The site on this toxin, a RelE/ParE family member from a type II toxin-antitoxin system of an unclassified Nitrosomonas, posed a mixed chemical problem. Its L6, Y26, L29, L45 and I48 offered a greasy surface, bordered by a strand at I5 and by the polar N42, N43, D46 and D49. A binder had to bury the hydrophobic part without stranding the polar groups beside it.

Target sequence: MKIRILANGKFKVSAIADEDGECPVYNDLKGNLSSQYERYGNNLLDKIDRISDGGFDSFSSKLVHEICKKPKLYEFIQGKLRLIFFHGKGEMIAVCTEIIIKKTQKADPSAVRRAKDAYKAYWLSVDNGSLNVIEEV

Starting 70-residue minibinder: DEEDEADAEDDEEVTPEMLAELLAYVQQLRAAVKANGGKESSTEWFMRRKQERKYERLQRKRARQQKAAQ

Backbone model:
């Protein structure tokens, strides 16, 4: 599995990449979100930095919601955006899978399924020493 | 919601010197990207965006402080 580091403070926040090294979360934050969500995306960037600096303790519990129990998957709420993530190994406090534009109260079943697959692939890669951390453009 | 984080820090006055120092740092980060042909890692991009957004927040905070002093 390939991942990109987004923030590397006291804790690391990463996002999953595909086989070509493309990272949907990183691309969304760079500007692939439509203009109506740009403010939410910029504020999410600030929250990712804050997560990296001090973890989740400084946020209201209403902003972090468990969306799956087995495996434990979470969403971080920023306006209309949902950052889907799970906890990684050690200082990797969050491994982000995708940003969802929330149109309903329920978690998107397809996003949950993709996050389950990413969770399995992440821990398999960690356990067999094949995790590829991409640091180039 | 997003303003709560920026404003939680205090009543501290934002000075022209603080803005100038942060702007100089932002310009330094931008120059480094330009010197590297526009290439930067995801971590470098996040650091630069962090500082740029911090500068924008401080500019707005100073504008509010100056307005409140009128």
């Amino acid at each position: 599995m390939k991942i990109r580091i987004l923030a590397n403070g006291k804790f690391k926040v990463s996002a999953i990449a595909d086989e070509d090294g493309e990272c949907p979360v990183y691309n969304d934050l760079k500007g692939n979100l439509s203009s109506q969500y740009e403010r939410y995306g910029n504020n999410l960037l600030d929250k990712i930095d804050r997560i990296s600096d001090g973890g989740f303790d400084s946020f209201s519990s209403k902003l972090v919601h468990e969306i799956c129990k087995k495996p434990k998957l979470y969403e971080f709420i920023q306006g209309k955006l949902r950052l889907i993530f799970f906890h990684g190994k050690g200082e990797m406090i969050a491994v982000c899978t995708e940003i969802i534009i929330k149109k309903t109260q329920k978690a998107d079943p397809s996003a949950v399924r993709r996050a389950k697959d990413a969770y399995k692939a992440y821990w398999l890669s960690v356990d067999n020493g094949s995790l590829n951390v991409i640091e180039e453009v | 919601d997003e303003e709560d984080e920026a404003d939680a820090e205090d009543d501290e006055e934002v000075t022209p010197e603080m803005l100038a120092e942060l702007l100089a740092y932002v310009q330094q980060l931008r120059a480094a990207v330009k010197a590297n042909g526009g290439k930067e890692s995801s971590t470098e991009w996040f650091m630069r965006r962090k500082q740029e957004r911090k500068y924008e927040r401080l500019q707005r905070k100073r504008a509010r402080q100056q307005k409140a002093a009128q």

The starting design laid its third helix across the site, with W45 and F46 on the greasy surface and K50, R53 and R57 facing the target's aspartates. Every structure and change in binding described here was computed, and none was measured. Each candidate was built on the running best, initially the starting design, and compared with it. Replacements always refer to the binder.

## Candidate 1: E2D/E40Y

Binder E2 had no steady contact, and loop residue E40 only grazed target Y26 and V137. The pair was predicted to be very harmful and was dropped. No reliable pose emerged, and the sparse original contacts did not explain why.

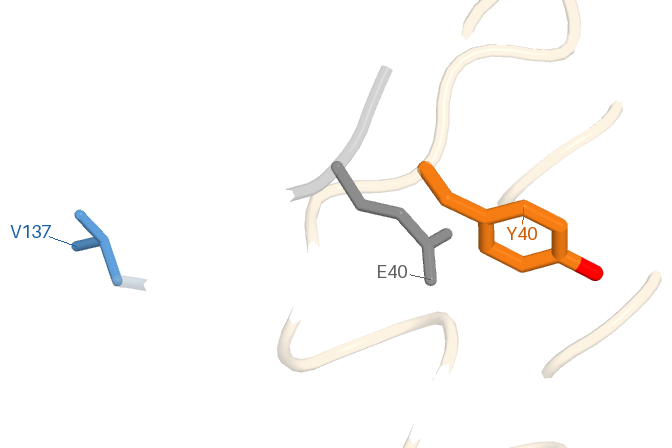
E40Y near target V137, with the old side chain gray, the new one orange and target residues blue. In every panel, a dashed line is a polar contact in that particular model; the text counts only contacts that most of the models share.

## Candidate 2: E5R/K39N

In the binder's first helix, E5 formed a salt bridge with target R50, while loop residue K39 lay against target V137. The prediction was strongly harmful, so neither replacement was kept. Placement became uncertain. Arginine may have repelled the former partner, and asparagine may have been too short to reach the valine.

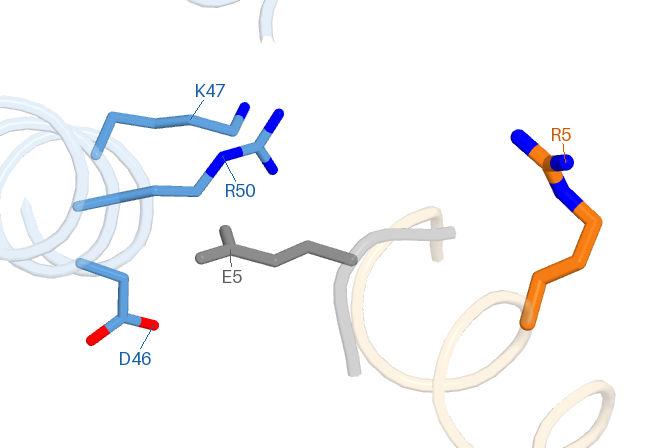
E5R laid onto the earlier pose, with target D46, K47 and R50.

## Candidate 3: E5H/W45M

Here E5, the partner of target R50, changed along with W45, which covered target Y26, L29, K30 and L45. This too was predicted to be very harmful, and was discarded without a dependable pose. Methionine probably could not replace the broad indole face, though the missing acid may also have mattered.

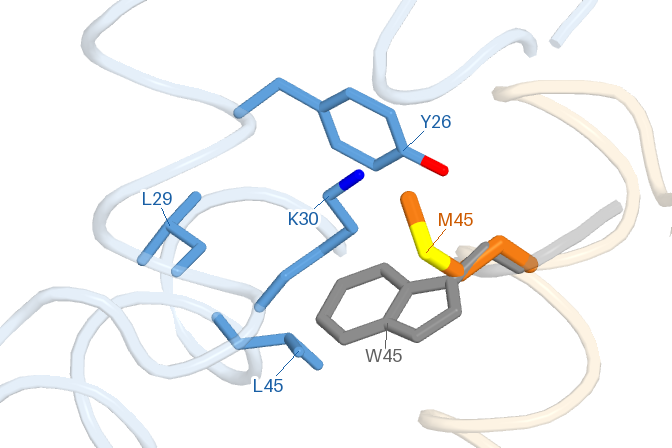
W45M laid onto the earlier pose, with target Y26, L29, K30 and L45.

## Candidate 4: K50Q/R53F

Binder K50 packed and ion-paired with target D49. Binder R53 hydrogen-bonded to the target's N42 backbone and N43, and formed a salt bridge with its D46. Replacing both was predicted to be harmful, and the running best stayed. The pose was doubtful, plausibly because both charges were gone and phenylalanine cannot donate those hydrogen bonds.

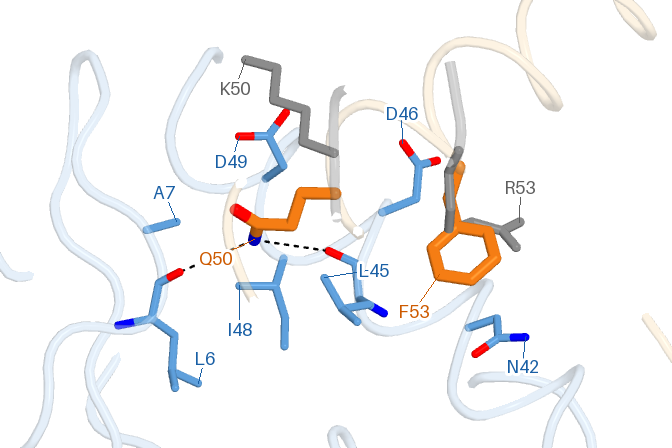
K50Q/R53F, with target residues including N42, D46 and D49.

## Candidate 5: K50Q/R57L

These replacements removed the binder's K50 and R57, salt-bridged to target D49 and D46 respectively. A large harmful effect was predicted, and the pair was set aside. New contacts could not be trusted, but again the helix had lost positive charge opposite an acidic surface, a likely cost.

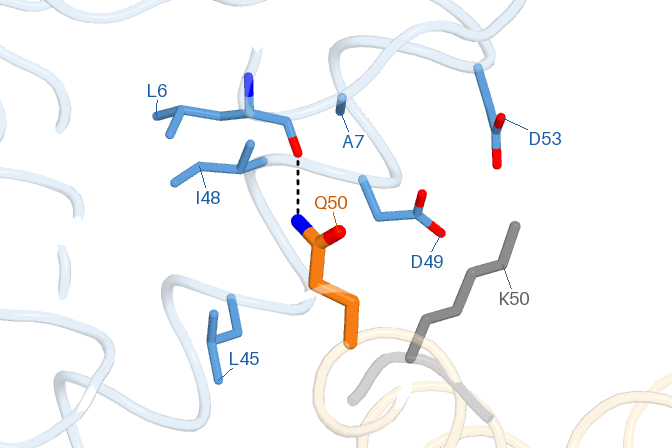
K50Q, with target residues including D49 and D53.

## Candidate 6: S41A/F46V

Binder S41, in the loop before the third helix, brushed target Y26, E135 and V137. F46 nestled among target L6, L29, L45 and I48. The candidate was rejected, being predicted to be severely harmful. It had no secure pose; valine may have underfilled the hydrophobic patch, although the serine's share was unknown.

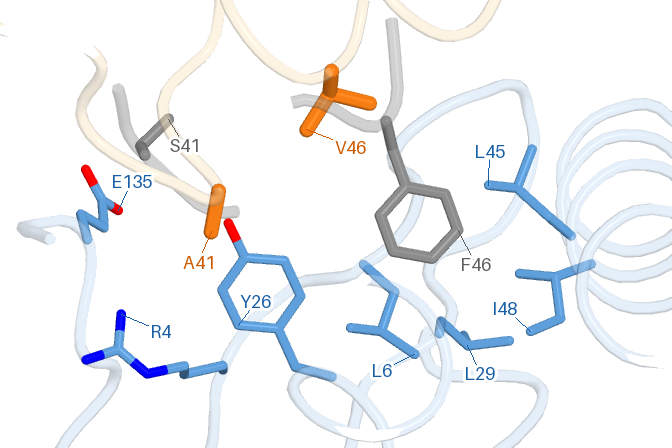
S41A/F46V laid onto the earlier pose, with target residues including L6, L29, L45 and I48.

## Candidate 7: E3Q/E40L

Binder E3 made no lasting contact, and E40 sat at the fringe of target Y26 and V137. Predicted to be very harmful, the pair went no further. The complex was poorly defined, and contacts gave no explanation. Like candidate 1, it had lost the acid at position 40.

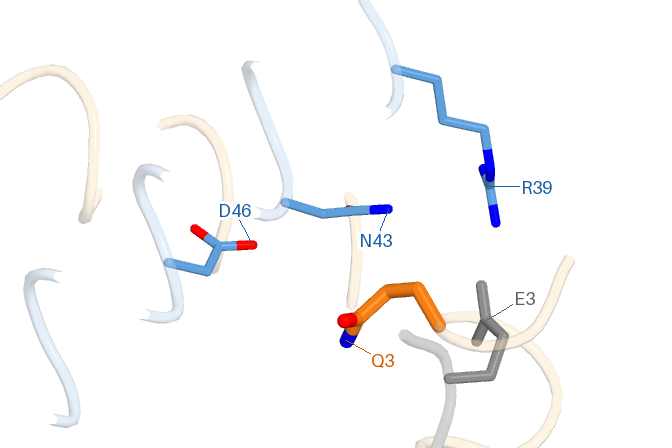
E3Q laid onto the earlier pose, with target R39, N43 and D46.

## Candidate 8: K39F/S41L

Both replacements fell in the binder's loop, where K39 rested on target V137 and S41 skimmed Y26, E135 and V137. They were predicted to be strongly harmful and were not retained. No convincing pose showed new packing. Perhaps the loop depended on its original side chains for its shape.

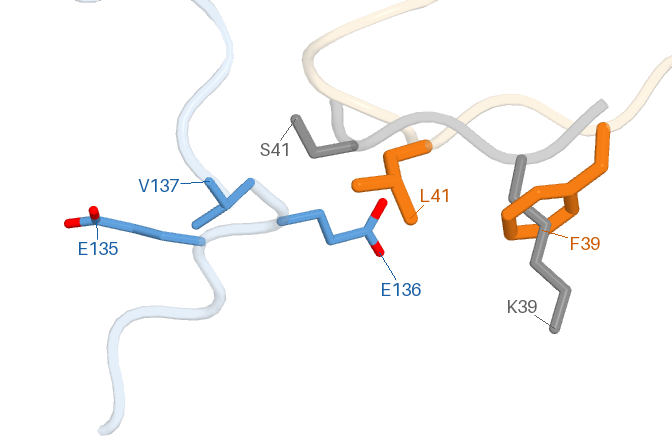
K39F/S41L, with target E135, E136 and V137.

## Candidate 9: S41A/R49K

The binder's peripheral S41 changed together with R49, which leaned on target L45. The running best was unchanged, as the predicted effect was again very harmful. The pose was unreliable. Lysine preserved the charge, so either arginine's shape or the loop serine may have been what was missed.

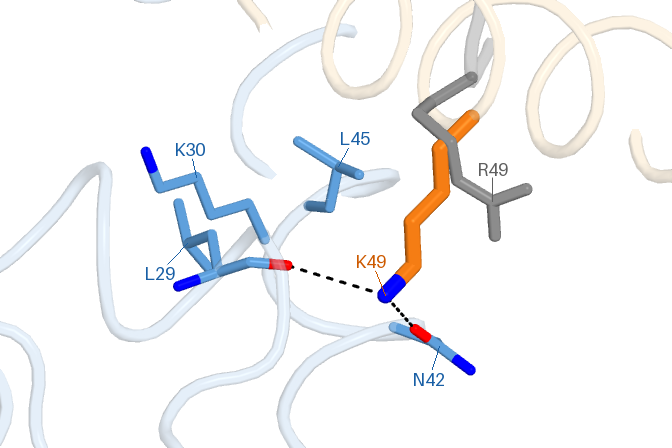
R49K, with target L29, K30, N42 and L45.

## Candidate 10: E5F/E40R

This candidate replaced binder E5, paired with target R50, and E40, lightly touching target Y26 and V137. It was predicted to be highly harmful and was abandoned, its placement unresolved. Every replacement at either position had removed a negative charge, a possible common cause, though none was tested alone.

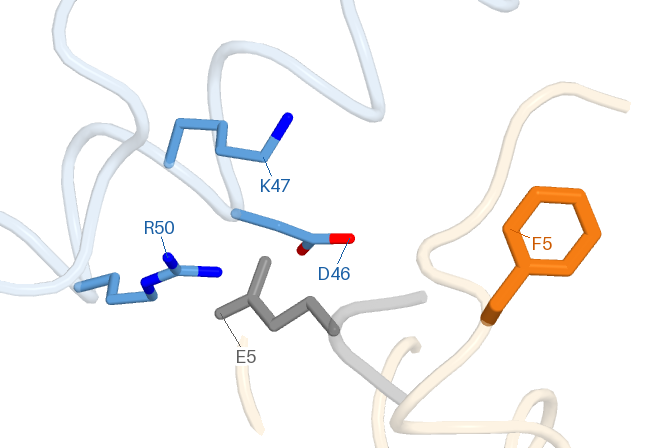
E5F laid onto the earlier pose, with target D46, K47 and R50.

## Candidate 11: S41T/S42P

Next to the binder's loosely engaged S41, S42 began the third helix, hydrogen-bonding to the backbone of target I5 and packing on Y26. The computed effect was very harmful, so the pair was left behind. No firm pose remained. Proline lacks both a hydroxyl and an amide hydrogen, and probably could not keep that bond.

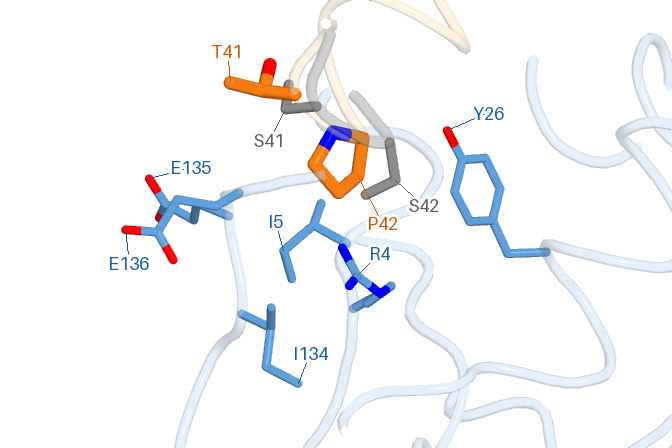
S41T/S42P laid onto the earlier pose, with target residues including R4, I5 and Y26.

## Candidate 12: F46Y/R57M

Binder F46 lay among target L6, L29, L45 and I48, and R57 paired with target D46. Together the replacements were predicted to be very harmful, and neither survived. The pose was uncertain. Tyrosine may have pushed a hydroxyl into a greasy space, while methionine could not form the salt bridge.

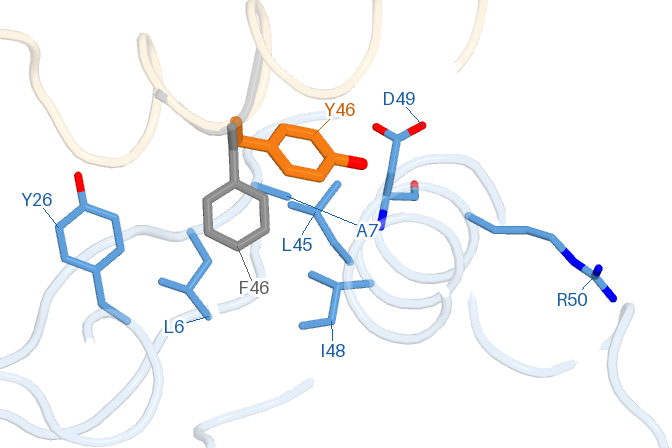
F46Y laid onto the earlier pose, with target residues including L6, L45 and I48.

## Candidate 13: S42R/F46I

Binder S42 held the target's I5 backbone, and F46 occupied its hydrophobic patch one turn along. This combination, predicted to be severely harmful, was also dropped. With no trustworthy pose, I could only infer that arginine crowded the strand or that isoleucine, like valine and tyrosine, fitted less well than phenylalanine.

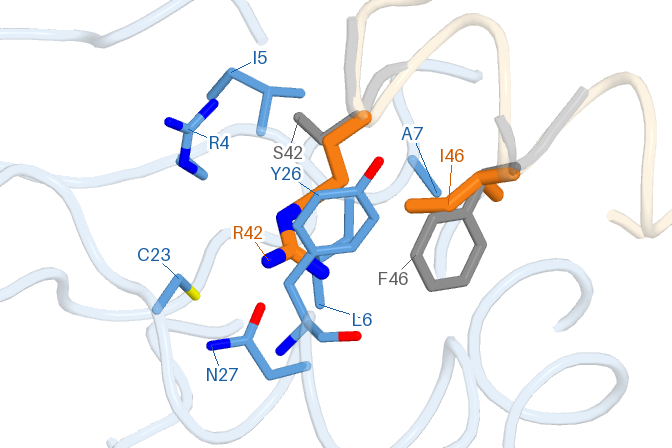
S42R/F46I laid onto the earlier pose, with target residues including I5, L6 and Y26.

## Candidate 14: D7A/M47D

Neither D7, in the binder's first helix, nor M47, in its third, touched the target steadily. The pair was predicted to be helpful and became the running best. The new residues made no steady contact either, and binder R49 lost its packing on target L45. Contacts did not explain the gain; an effect on the binder's own conformation was possible.

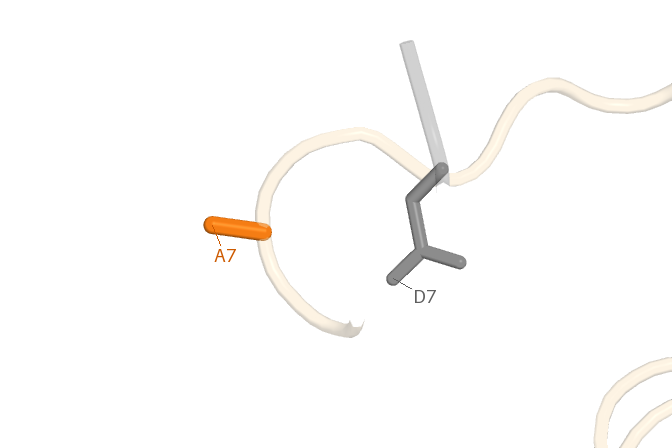
D7A, with the old binder laid onto the new pose and no target residue close enough to draw.

## Candidate 15: D10S/Q51N

Binder D10, in a loop, and Q51, in the third helix, also lacked steady target contacts. Their replacement was predicted to be very helpful, and was carried forward alongside D7A/M47D. Both positions stayed off the interface, while binder K50 lost a salt bridge to target D53 present in the previous running best. The benefit was presumably indirect, and could not be assigned to either replacement.

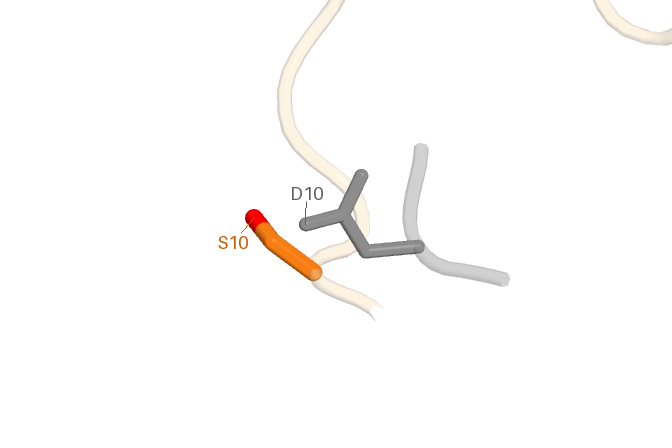
D10S, with no target residue close enough to draw.

## Candidate 16: S41N/T43V

In the new running best, binder S41 grazed target Y26 and E135 through V137, and T43 packed on target I5. The replacements were predicted to be very harmful and were not adopted. The pose became doubtful. Valine resembles threonine in shape, so the lost hydroxyl may have mattered, as may the altered loop.

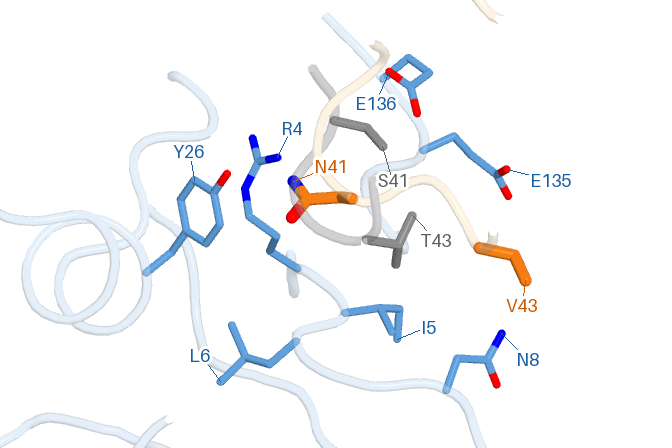
S41N/T43V, with target residues including I5, Y26 and E135.

## Candidate 17: E13I/S41N

Binder E13 had no steady partner, and S41 made only glancing contact with target Y26 and the chain's end. A strongly harmful prediction ruled this pair out. No reliable pose appeared. Alanine, leucine, threonine and asparagine at position 41 had all accompanied losses, hinting that serine supported the turn into the helix.

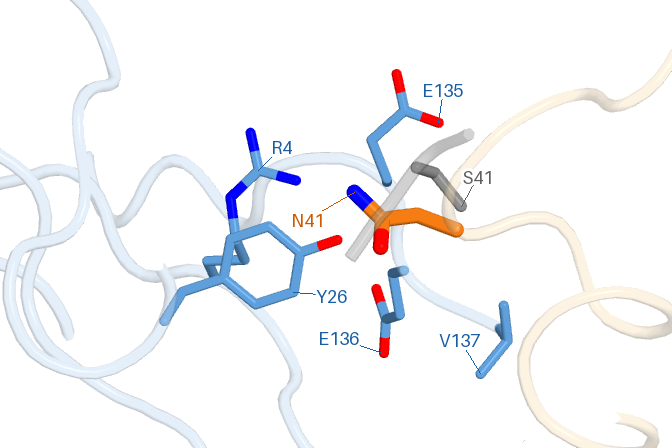
S41N, with target residues including Y26, E135 and V137.

## Candidate 18: K39Y/T43F

Binder K39 lay on target V137, and T43 on target I5. Introducing rings at both was predicted to be very harmful, and the running best stood. Placement was again uncertain. Phenylalanine, like valine, removed the hydroxyl at position 43, but the loss of lysine could equally have been responsible.

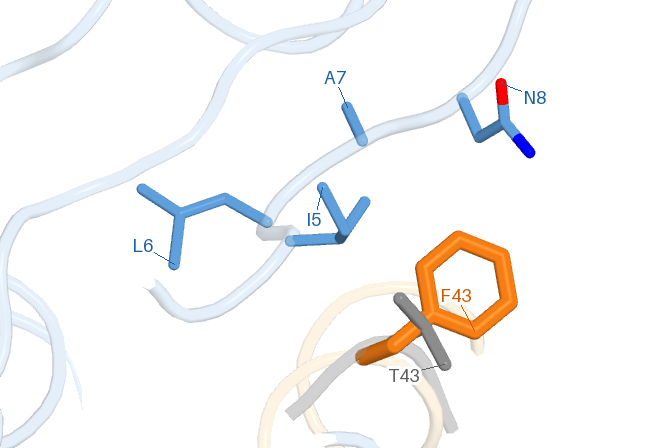
T43F, with target I5, L6, A7 and N8.

## The overall best and what the target wanted

Candidate 15, carrying D7A/D10S/M47D/Q51N, was the overall best, with a confidently modelled interface and predicted binding far better than at the start.

Final sequence: DEEDEAAAESDEEVTPEMLAELLAYVQQLRAAVKANGGKESSTEWFDRRKNERKYERLQRKRARQQKAAQ

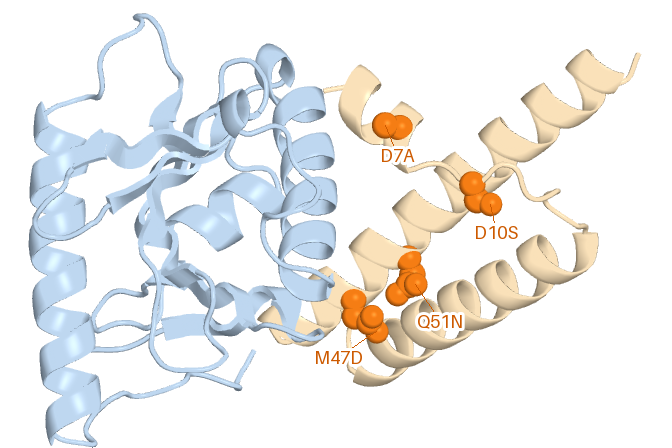
The final complex, with the target pale blue, the binder pale orange and side chains that differ from the start as orange spheres.

The predictions favored keeping an aromatic core on the binder's third helix: W45 across target Y26, L29, K30 and L45, and F46 against target L6, A7, L45, I48 and D49. Binder R49 again packed on target L45 in the final model. At the helix's start, they favored small hydroxyl-bearing residues, with S42 bonded to the target's I5 backbone and T43 packed on that residue.

Farther along, they favored long, positive side chains. Binder K50 and K54 paired with target D49, and R53 and R57 with target D46, while R53 also hydrogen-bonded to target N42 and N43. The preceding binder loop fared best unchanged, with K39 on target V137 and E40 and S41 retained.

The predictions argued against shrinking the aromatics, adding a hydroxyl to F46, neutralizing the basic face or making the loop and helix start bulkier or greasier. Because replacements came in pairs and the losing poses were uncertain, these preferences remained inferences. The predicted gains came from leaving the contact residues in place and changing positions that made no steady contact with the target.